Single-residue mutations in a nanobody modelled against an archease domain-containing protein

The starting design is a nanobody of 120 residues, posed against an archease domain-containing protein from an Acidobacteriota bacterium. Structures and outcomes alike are computed by a prediction model; no binding was measured, so every effect below is a forecast. Residues are numbered sequentially along each chain.

Target sequence: MFEIIDHIADVRLRVRASSLQELFADAMRGMFAVMHAQPGETRVEHSVVVHEAADTTSLLVDFLNEVLHRAHVAHEMFDAAHFTRLDATSCEATLSGFASATFDEDVKAVTYHEAEVHKTGDEWTTMLVFDI

Starting binder sequence: QVQLQESGGGLVQPGGSLRLSCAASGSFDSIFSMGWYRQAPGKQREQVATIWIRRTEIYADSVKGRFTISRDNAKNTVYLQMNSLKPEDTAVYYCNALILDKGGEFELSWGQGTQVTVSS

The predicted pose of the binder on its target:
């Protein structure tokens, strides 16, 4: 007997921050929160470089997908990002976090669909859609 | 339109205790997680403890056995009991929450922070 599970769920996350750097860091924290990430005991660092994104929204999605890939491959989660470069289409960051992480929810991807980064006055906002 | 209000910070001697509180208010459906981060001068903001709606508790290694997170769902409030405080625990402590709004969207929200200073 086979049970066919044909369910794809989207999770939508809204983030507000006072800087673009904090917007990216909080989006990363929000992604791990959605995953119900649980850290191991050991702290780790991991470098992320993203080049040639089409725009700032695409840069954020590309950044988060790189972080997500690392989380799945290495079983790591991250709670801080220090940006040595962040402009409209590229970034360089050192992530700090924990090894031996487990995740109760599987985020498969961060989608470009409906993602939007906005700046209104001094506030940065974004909507993100995670493929579960 | 969720607001997080922290309280309970202050000055304490090494070995002492403090209890932090963070209350969520505003319009929302439910709170999936609440937690505490801290930031010392010149350092990155780091996770301290998080508690989930299913009551799973997560702690950073540096605070395990000394700090306890707890949640009062009726008050939408999280507490951080901090015992055996050390000078290296000195930081601004921030509450955060993963909130499901009434429109079915998640929001990650932060408080304004409360100062904890551990010195003799």
């Amino acid at each position: 007997m086979f049970e066919i599970i044909d369910h794809i769920a989207d999770v939508r996350l809204r983030v507000r921050a006072s800087s673009l750097q904090e917007l990216f860091a909080d989006a990363m924290r929000g992604m791990f929160a959605v995953m119900h990430a649980q850290p191991g005991e050991t702290r780790v660092e991991h470098s992320v470089v993203v080049h040639e994104a089409a725009d700032t929204t695409s840069l954020l999605v590309d950044f988060l997908n790189e972080v997500l890939h690392r989380a799945h491959v290495a079983h790591e989660m991250f709670d801080a990002a220090h940006f040595t470069r962040l402009d409209a289409t590229s970034c360089e960051a050192t992530l700090s976090g924990f090894a031996s992480a487990t995740f109760d929810e599987d985020v498969k991807a961060v989608t470009y669909h409906e993602a939007e980064v906005h700046k209104t006055g001094d506030e940065w906002t974004t909507m993100l859609v995670f493929d579960i | 339109q969720v607001q997080l209000q922290e309280s309970g910070g202050g000055l304490v001697q090494p070995g002492g205790s403090l209890r932090l509180s963070c209350a969520a208010s505003g319009s929302f459906d439910s709170i999936f997680s609440m937690g505490w981060y801290r930031q010392a001068p010149g350092k990155q903001r780091e996770q301290v403890a998080t508690i989930w709606i299913r009551r799973t508790e997560i702690y950073a290694d540096s605070v395990k056995g000394r700090f306890t997170i707890s949640r009062d769902n009726a008050k939408n409030t999280v507490y951080l009991q901090m015992n055996s405080l050390k000078p290296e625990d000195t930081a601004v402590y921030y509450c955060n929450a993963l909130i499901l709004d009434k429109g079915g969207e998640f929001e990650l929200s932060w408080g304004q922070g409360t100062q904890v200073t551990v010195s003799s």

In the starting pose, the third CDR loop does much of the work. Binder F106 packs on target V11 and L13, and its backbone hydrogen-bonds with the backbone of target R12 and R14, as one strand pairs with another. Around it, binder D101, E105 and E107 form salt bridges with a basic patch made of target R12, R14 and R16. Binder L98 rests on target A33 and V34, part of a helix. In the second CDR, W52 packs on target A33 and H36, R54 pairs with target D104, and I58 packs on target Q38 and P39. Framework residues complete the contact: Y37 and W110 lie against target R29, while Q44 and Q47 reach target residues 79 to 82. Each round below introduces one mutation into the baseline, the best design so far.

1. Round 1 tests L98Y, in the third CDR of the starting design. The binder with L98Y should bind the target less avidly than the baseline, which therefore stays as it is. L98 packs on target A33 and V34, a small, greasy patch of helix. The model finds no position for Y98 that it can trust. A likely reason is that tyrosine, larger and more polar than leucine, suits this patch less well.

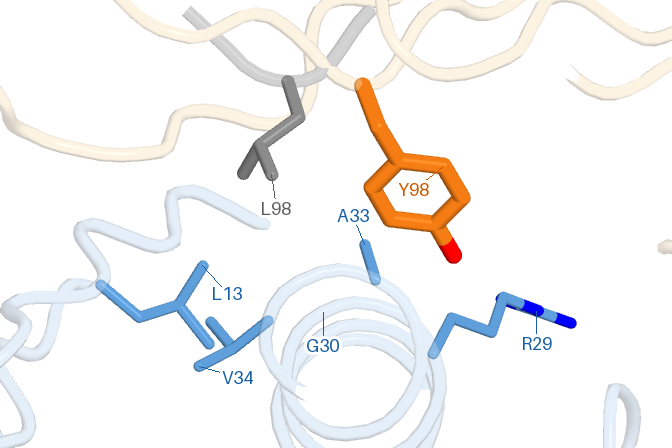
Close-up of L98Y, with the old side chain in gray, the new one in orange and target residues L13, R29, G30, A33 and V34 in blue. In every panel, a dashed line is a polar contact in that particular model; the description keeps to bonds found in a majority of the models.

2. Round 2 tests W52T, in the second CDR. With W52T, the binder is expected to bind more tightly, and the mutation is carried into the baseline. W52 packs on target A33 and H36, whereas the much smaller T52 keeps no lasting contact with the target. On contacts alone this looks like a loss, so they do not explain the predicted gain. What the round does suggest is that the broad aromatic surface of tryptophan is not needed here.

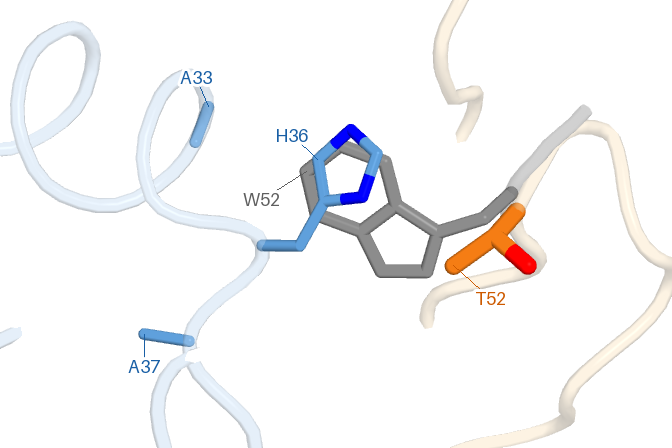
Close-up of W52T, with target residues A33, H36 and A37.

3. Round 3 tests R54G, two positions further along the second CDR. Should R54G be adopted, the target will be held more weakly, according to the prediction, so the baseline keeps R54. In this baseline, which already carries T52, neither R54 nor G54 makes a lasting contact with the target; the salt bridge to target D104 seen in the starting pose is no longer steady. The contacts therefore leave the predicted loss unexplained.

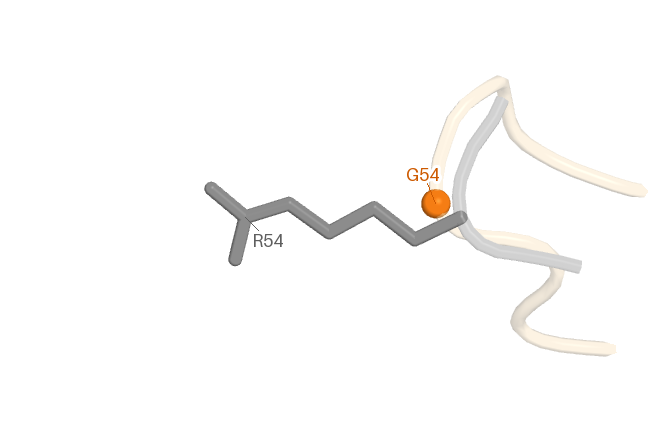
Close-up of R54G, with no target residue close enough to be drawn.

4. Round 4 returns to the third CDR with L98A. The binder with L98A should bind the target less avidly than the baseline, and L98 is kept. Where L98 packs on target A33 and V34, A98 makes only slight contact with A33. Two neighboring interactions also disappear from the pose: the salt bridge from binder E105 to target R12, and the backbone hydrogen bonding between binder L108 and target R14. Alanine is probably too small to cover the greasy patch that leucine fills.

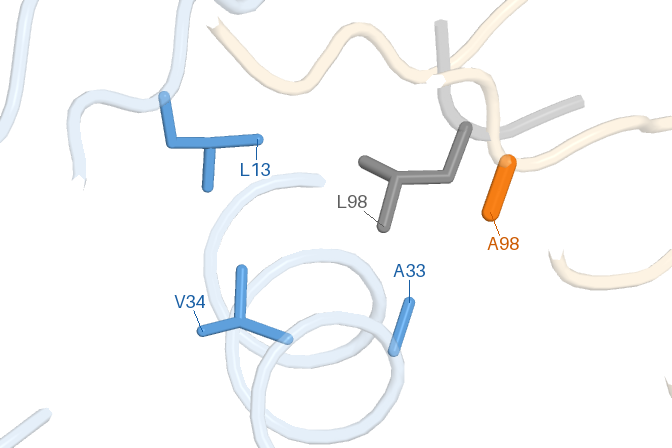
Close-up of L98A, with target residues L13, A33 and V34.

5. Round 5 tests F106P, at the center of the third CDR's contact. With F106P, the binder is expected to bind far less tightly, and the baseline is unchanged. F106 packs on target V11 and L13 while its backbone pairs with that of target R12 and R14. P106 has no reliably modelled position, so neither contribution can be counted on. Proline is poorly suited to strand-like backbone pairing and also lacks the aromatic ring, which plausibly accounts for the size of the drop.

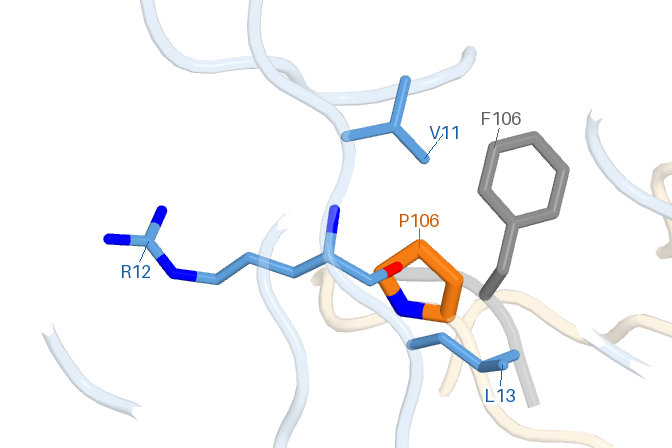
Close-up of F106P, with target residues V11, R12 and L13.

6. Round 6 tests L98F, a third replacement at this position. Should L98F be adopted, the target will be held more weakly, the model predicts, so leucine remains in the baseline. F98 still packs on target A33 and V34, just as L98 does. The differences lie nearby: binder E105 loses its salt bridge with target R12, and binder L108 loses its backbone hydrogen bonding with target R14. Phenylalanine is greasy enough for the patch, but its larger ring may disturb the neighboring contacts.

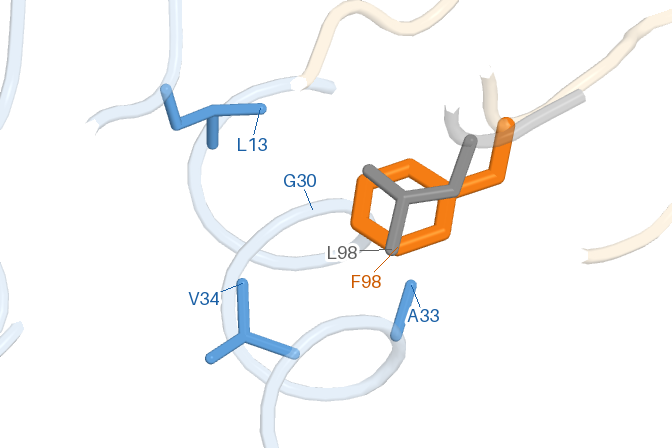
Close-up of L98F, with target residues L13, G30, A33 and V34.

7. Round 7 tests F32Y, in the first CDR. The binder with F32Y should bind the target more avidly than the baseline, and Y32 is carried forward beside T52. Both F32 and Y32 pack on target H36. Elsewhere, binder R45 gains a salt bridge and packing with target E22, and binder R54 now packs on H36. Against that, binder L98 no longer packs on target V34, and W110 loses its hydrogen bond to target D26. Tyrosine keeps the aromatic ring and adds polarity, which may suit the polar H36, though the contacts do not single out a cause.

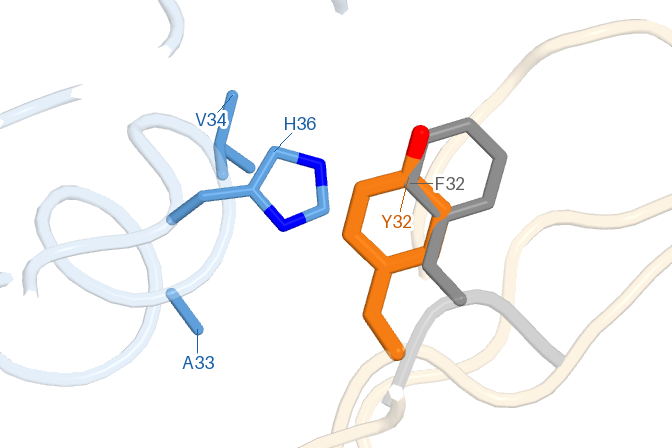
Close-up of F32Y, with target residues A33, V34 and H36.

8. Round 8 tests F106I in the third CDR. With F106I, the binder is expected to bind far less tightly, and F106 stays. In this baseline, F106 packs on target V11, L13 and V34. I106 keeps the first two and the backbone hydrogen bonds with R12 and R14, but not the packing on V34. The pose also gives up the contacts from binder R45 to target E22 and from R54 to H36, while W110 regains its hydrogen bond to D26. Since the backbone pairing survives, the loss probably owes something to isoleucine's smaller, non-aromatic side chain.

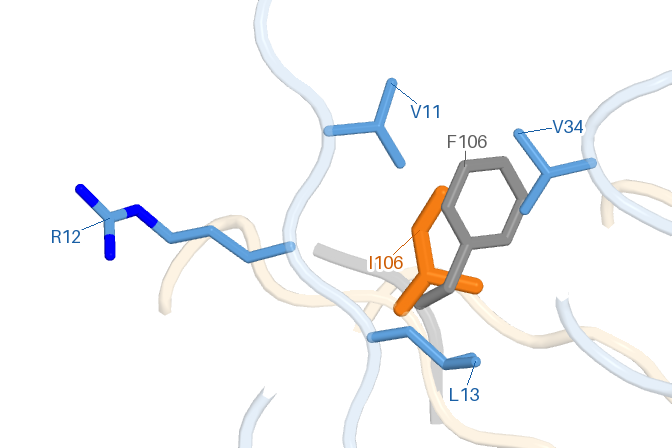
Close-up of F106I, with target residues V11, R12, L13 and V34.

9. Round 9 tests S33I, in the first CDR beside Y32. Should S33I be adopted, the target will be held far more weakly, by the model's estimate, and the baseline keeps serine. Binder S33 makes only marginal contact with target A33, whereas I33 packs firmly on it. Yet the whole pose shifts: binder Y32 loses its packing on target H36, and R45 loses E22. New contacts from Q44 to target A80 and from I58 to Q38 do not make up for this in the prediction. The likely problem is bulk, with isoleucine crowding a place that suits a small residue.

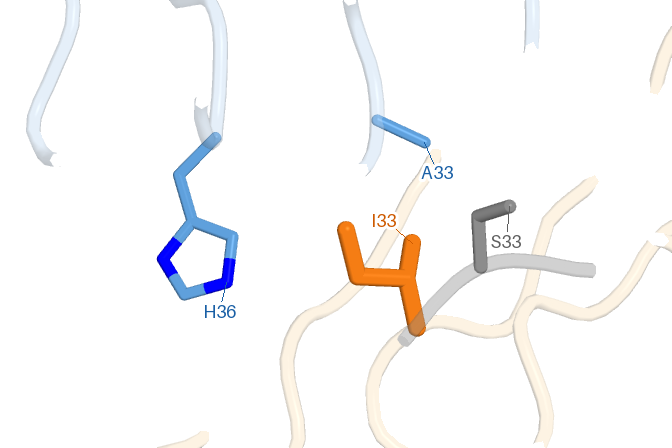
Close-up of S33I, with target residues A33 and H36.

10. Round 10 repeats R54G, now in the baseline that carries Y32. The binder with R54G should bind the target less avidly than the baseline, so R54 is again retained. This time R54 has visible work to lose: it packs on target H36 and forms a salt bridge with target D104, and G54 replaces neither. The pose also shifts, trading binder R45's contacts with target E22 for others made by Q44, Q47 and I58. Losing a positive charge near an acidic residue is a reasonable explanation here.

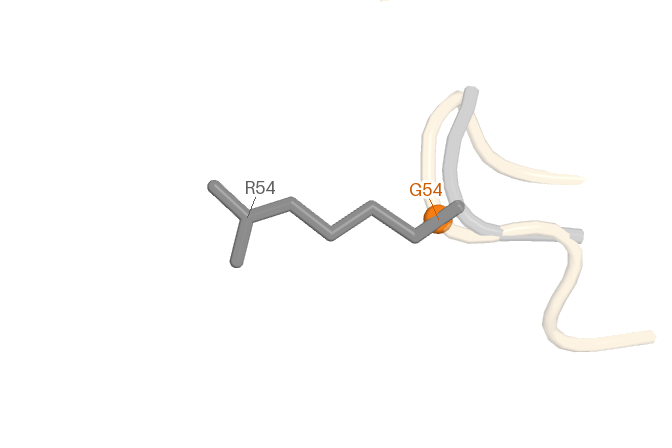
R54G in the Y32 background, with the old binder laid onto the new pose and no target residue close enough to be drawn.

11. Round 11 tests T56I, near the end of the second CDR. With T56I, the binder is expected to bind about as tightly as before, and the baseline is left alone. T56 hydrogen-bonds to target Q38 and packs on target P39. I56 gives up the hydrogen bond but packs on both residues. Greasy contact may simply offset the lost polar one.

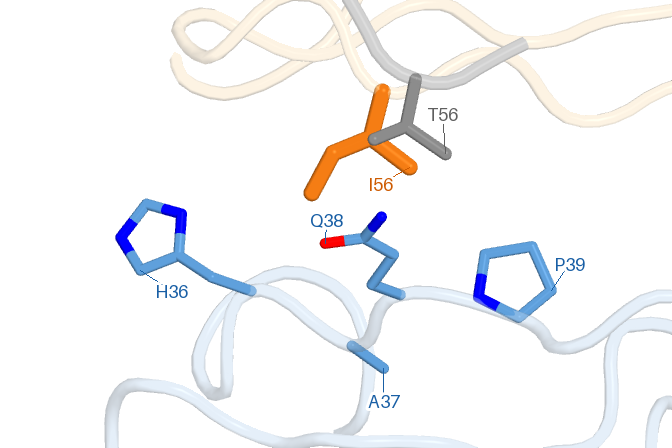
Close-up of T56I, with target residues H36, A37, Q38 and P39.

12. Round 12 tests Y59V, at the edge of the second CDR. Should Y59V be adopted, the target will be held about equally tightly, the model suggests, and Y59 stays. Y59 touches the target through its backbone, which hydrogen-bonds to target R43; V59 has no lasting contact. The pose shifts, with binder R45 and R54 losing partners while Q44, Q47 and I58 gain them. Because the tyrosine side chain makes no listed contact of its own, its removal may cost little.

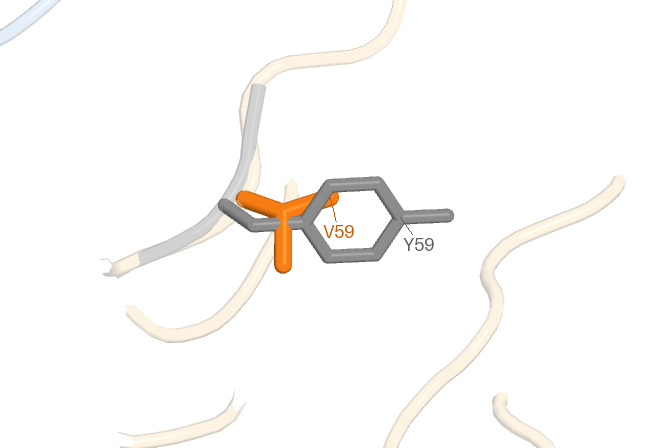
Y59V, with the old binder laid onto the new pose and no target residue close enough to be drawn.

13. Round 13 tests L100I, in the third CDR. The binder with L100I should bind the target far more avidly than the baseline, and I100 is carried forward. Neither L100 nor I100 has a lasting contact with the target, so any benefit must be indirect. The pose shifts: binder Y32 now hydrogen-bonds to the backbone of target V34 and packs on that residue, and Q44 packs on target A80. Binder R45 lets go of E22, and R54 of H36. Isoleucine is the same size as leucine but differently branched, which may alter how the loop settles; the contacts cannot confirm it.

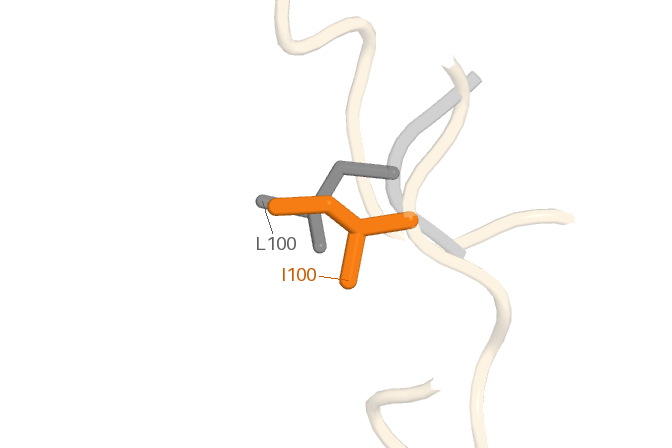
Close-up of L100I, with no target residue close enough to be drawn.

14. Round 14 tests E105V, in the third CDR. With E105V, the binder is expected to bind just about as tightly, and the baseline does not change. E105 packs on target R12 and forms salt bridges with target R12 and R14. V105 gives up both charge pairs but packs on R12, R14 and M127. Binder Q44 also gains a hydrogen bond to target S96, and E107 now packs on R14. Greasy packing appears able to stand in for charge at this position.

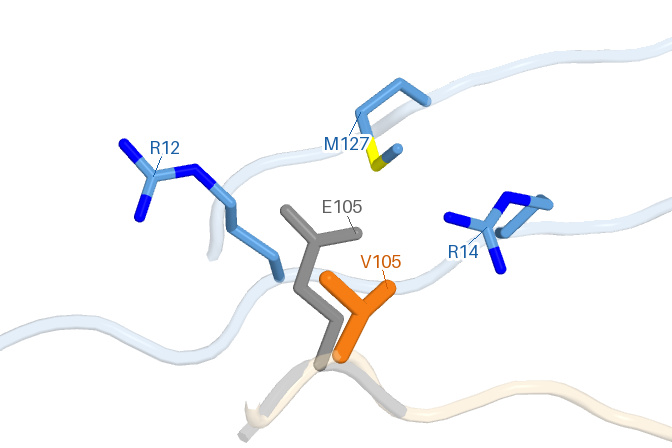
Close-up of E105V, with target residues R12, R14 and M127.

15. Round 15 tests E107N, two residues further along. Should E107N be adopted, the target will be held far more weakly, on the model's reckoning, and E107 is kept. E107 forms salt bridges with target R14 and R16, while N107 only grazes L13, R14 and R16. Binder D101 loses its own salt bridge with R14 as well. Asparagine is polar but uncharged, so it cannot replace the attraction between glutamate and two arginines.

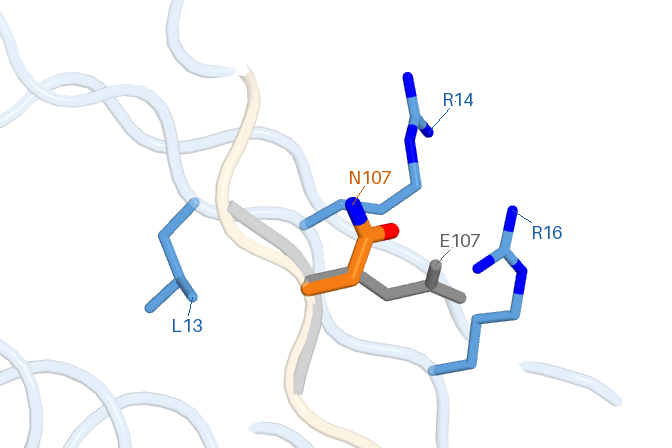
Close-up of E107N, with target residues L13, R14 and R16.

The best design overall is the baseline left after the last round, which carries W52T+F32Y+L100I and is predicted to bind far more tightly than the starting design.

Final binder sequence: QVQLQESGGGLVQPGGSLRLSCAASGSFDSIYSMGWYRQAPGKQREQVATITIRRTEIYADSVKGRFTISRDNAKNTVYLQMNSLKPEDTAVYYCNALIIDKGGEFELSWGQGTQVTVSS

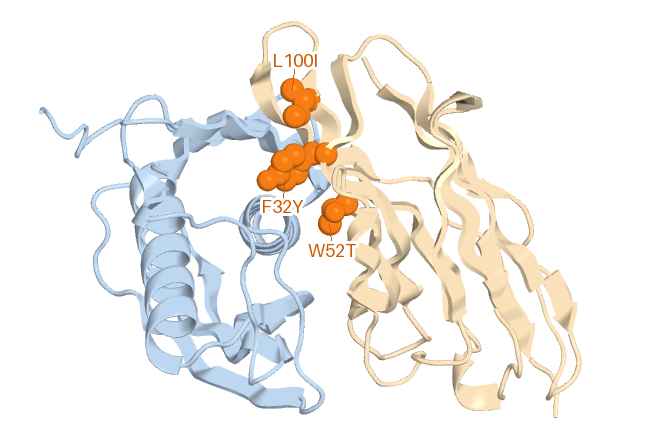
The whole final complex, with the target in pale blue, the binder in pale orange and the side chains that differ from the start as orange spheres.

What the predictions favor for this target is a third CDR that pairs with the strand at target residues 11 to 14 and brings both grease and negative charge. Position 106 wants phenylalanine: proline and isoleucine both fare far worse, even though isoleucine keeps the backbone pairing. Position 98 wants leucine, since alanine, phenylalanine and tyrosine all lose ground over target A33 and V34. Position 107 wants an acid facing R14 and R16, and neutral asparagine is a poor substitute. Position 105 is more forgiving, as valine does about as well as glutamate.

In the first CDR, position 32 favors tyrosine over phenylalanine, and position 33 should stay small. In the second, position 52 does better with threonine than with tryptophan, and position 54 favors arginine over glycine, although its contact with D104 comes and goes. Positions 56 and 59 tolerate the changes tried. Isoleucine at position 100 helps without touching the target, a reminder that residues behind the interface can matter.

The predictions advise against breaking the backbone pairing, removing the charge at position 107, or adding bulk at position 33. Binder Y37, Q44, Q47, I58, D101 and W110 also contact the target in the final pose, but none was mutated, so their importance is inferred from contacts alone. Binder D61 sits close to target E41, a pairing of like charges that was never tested.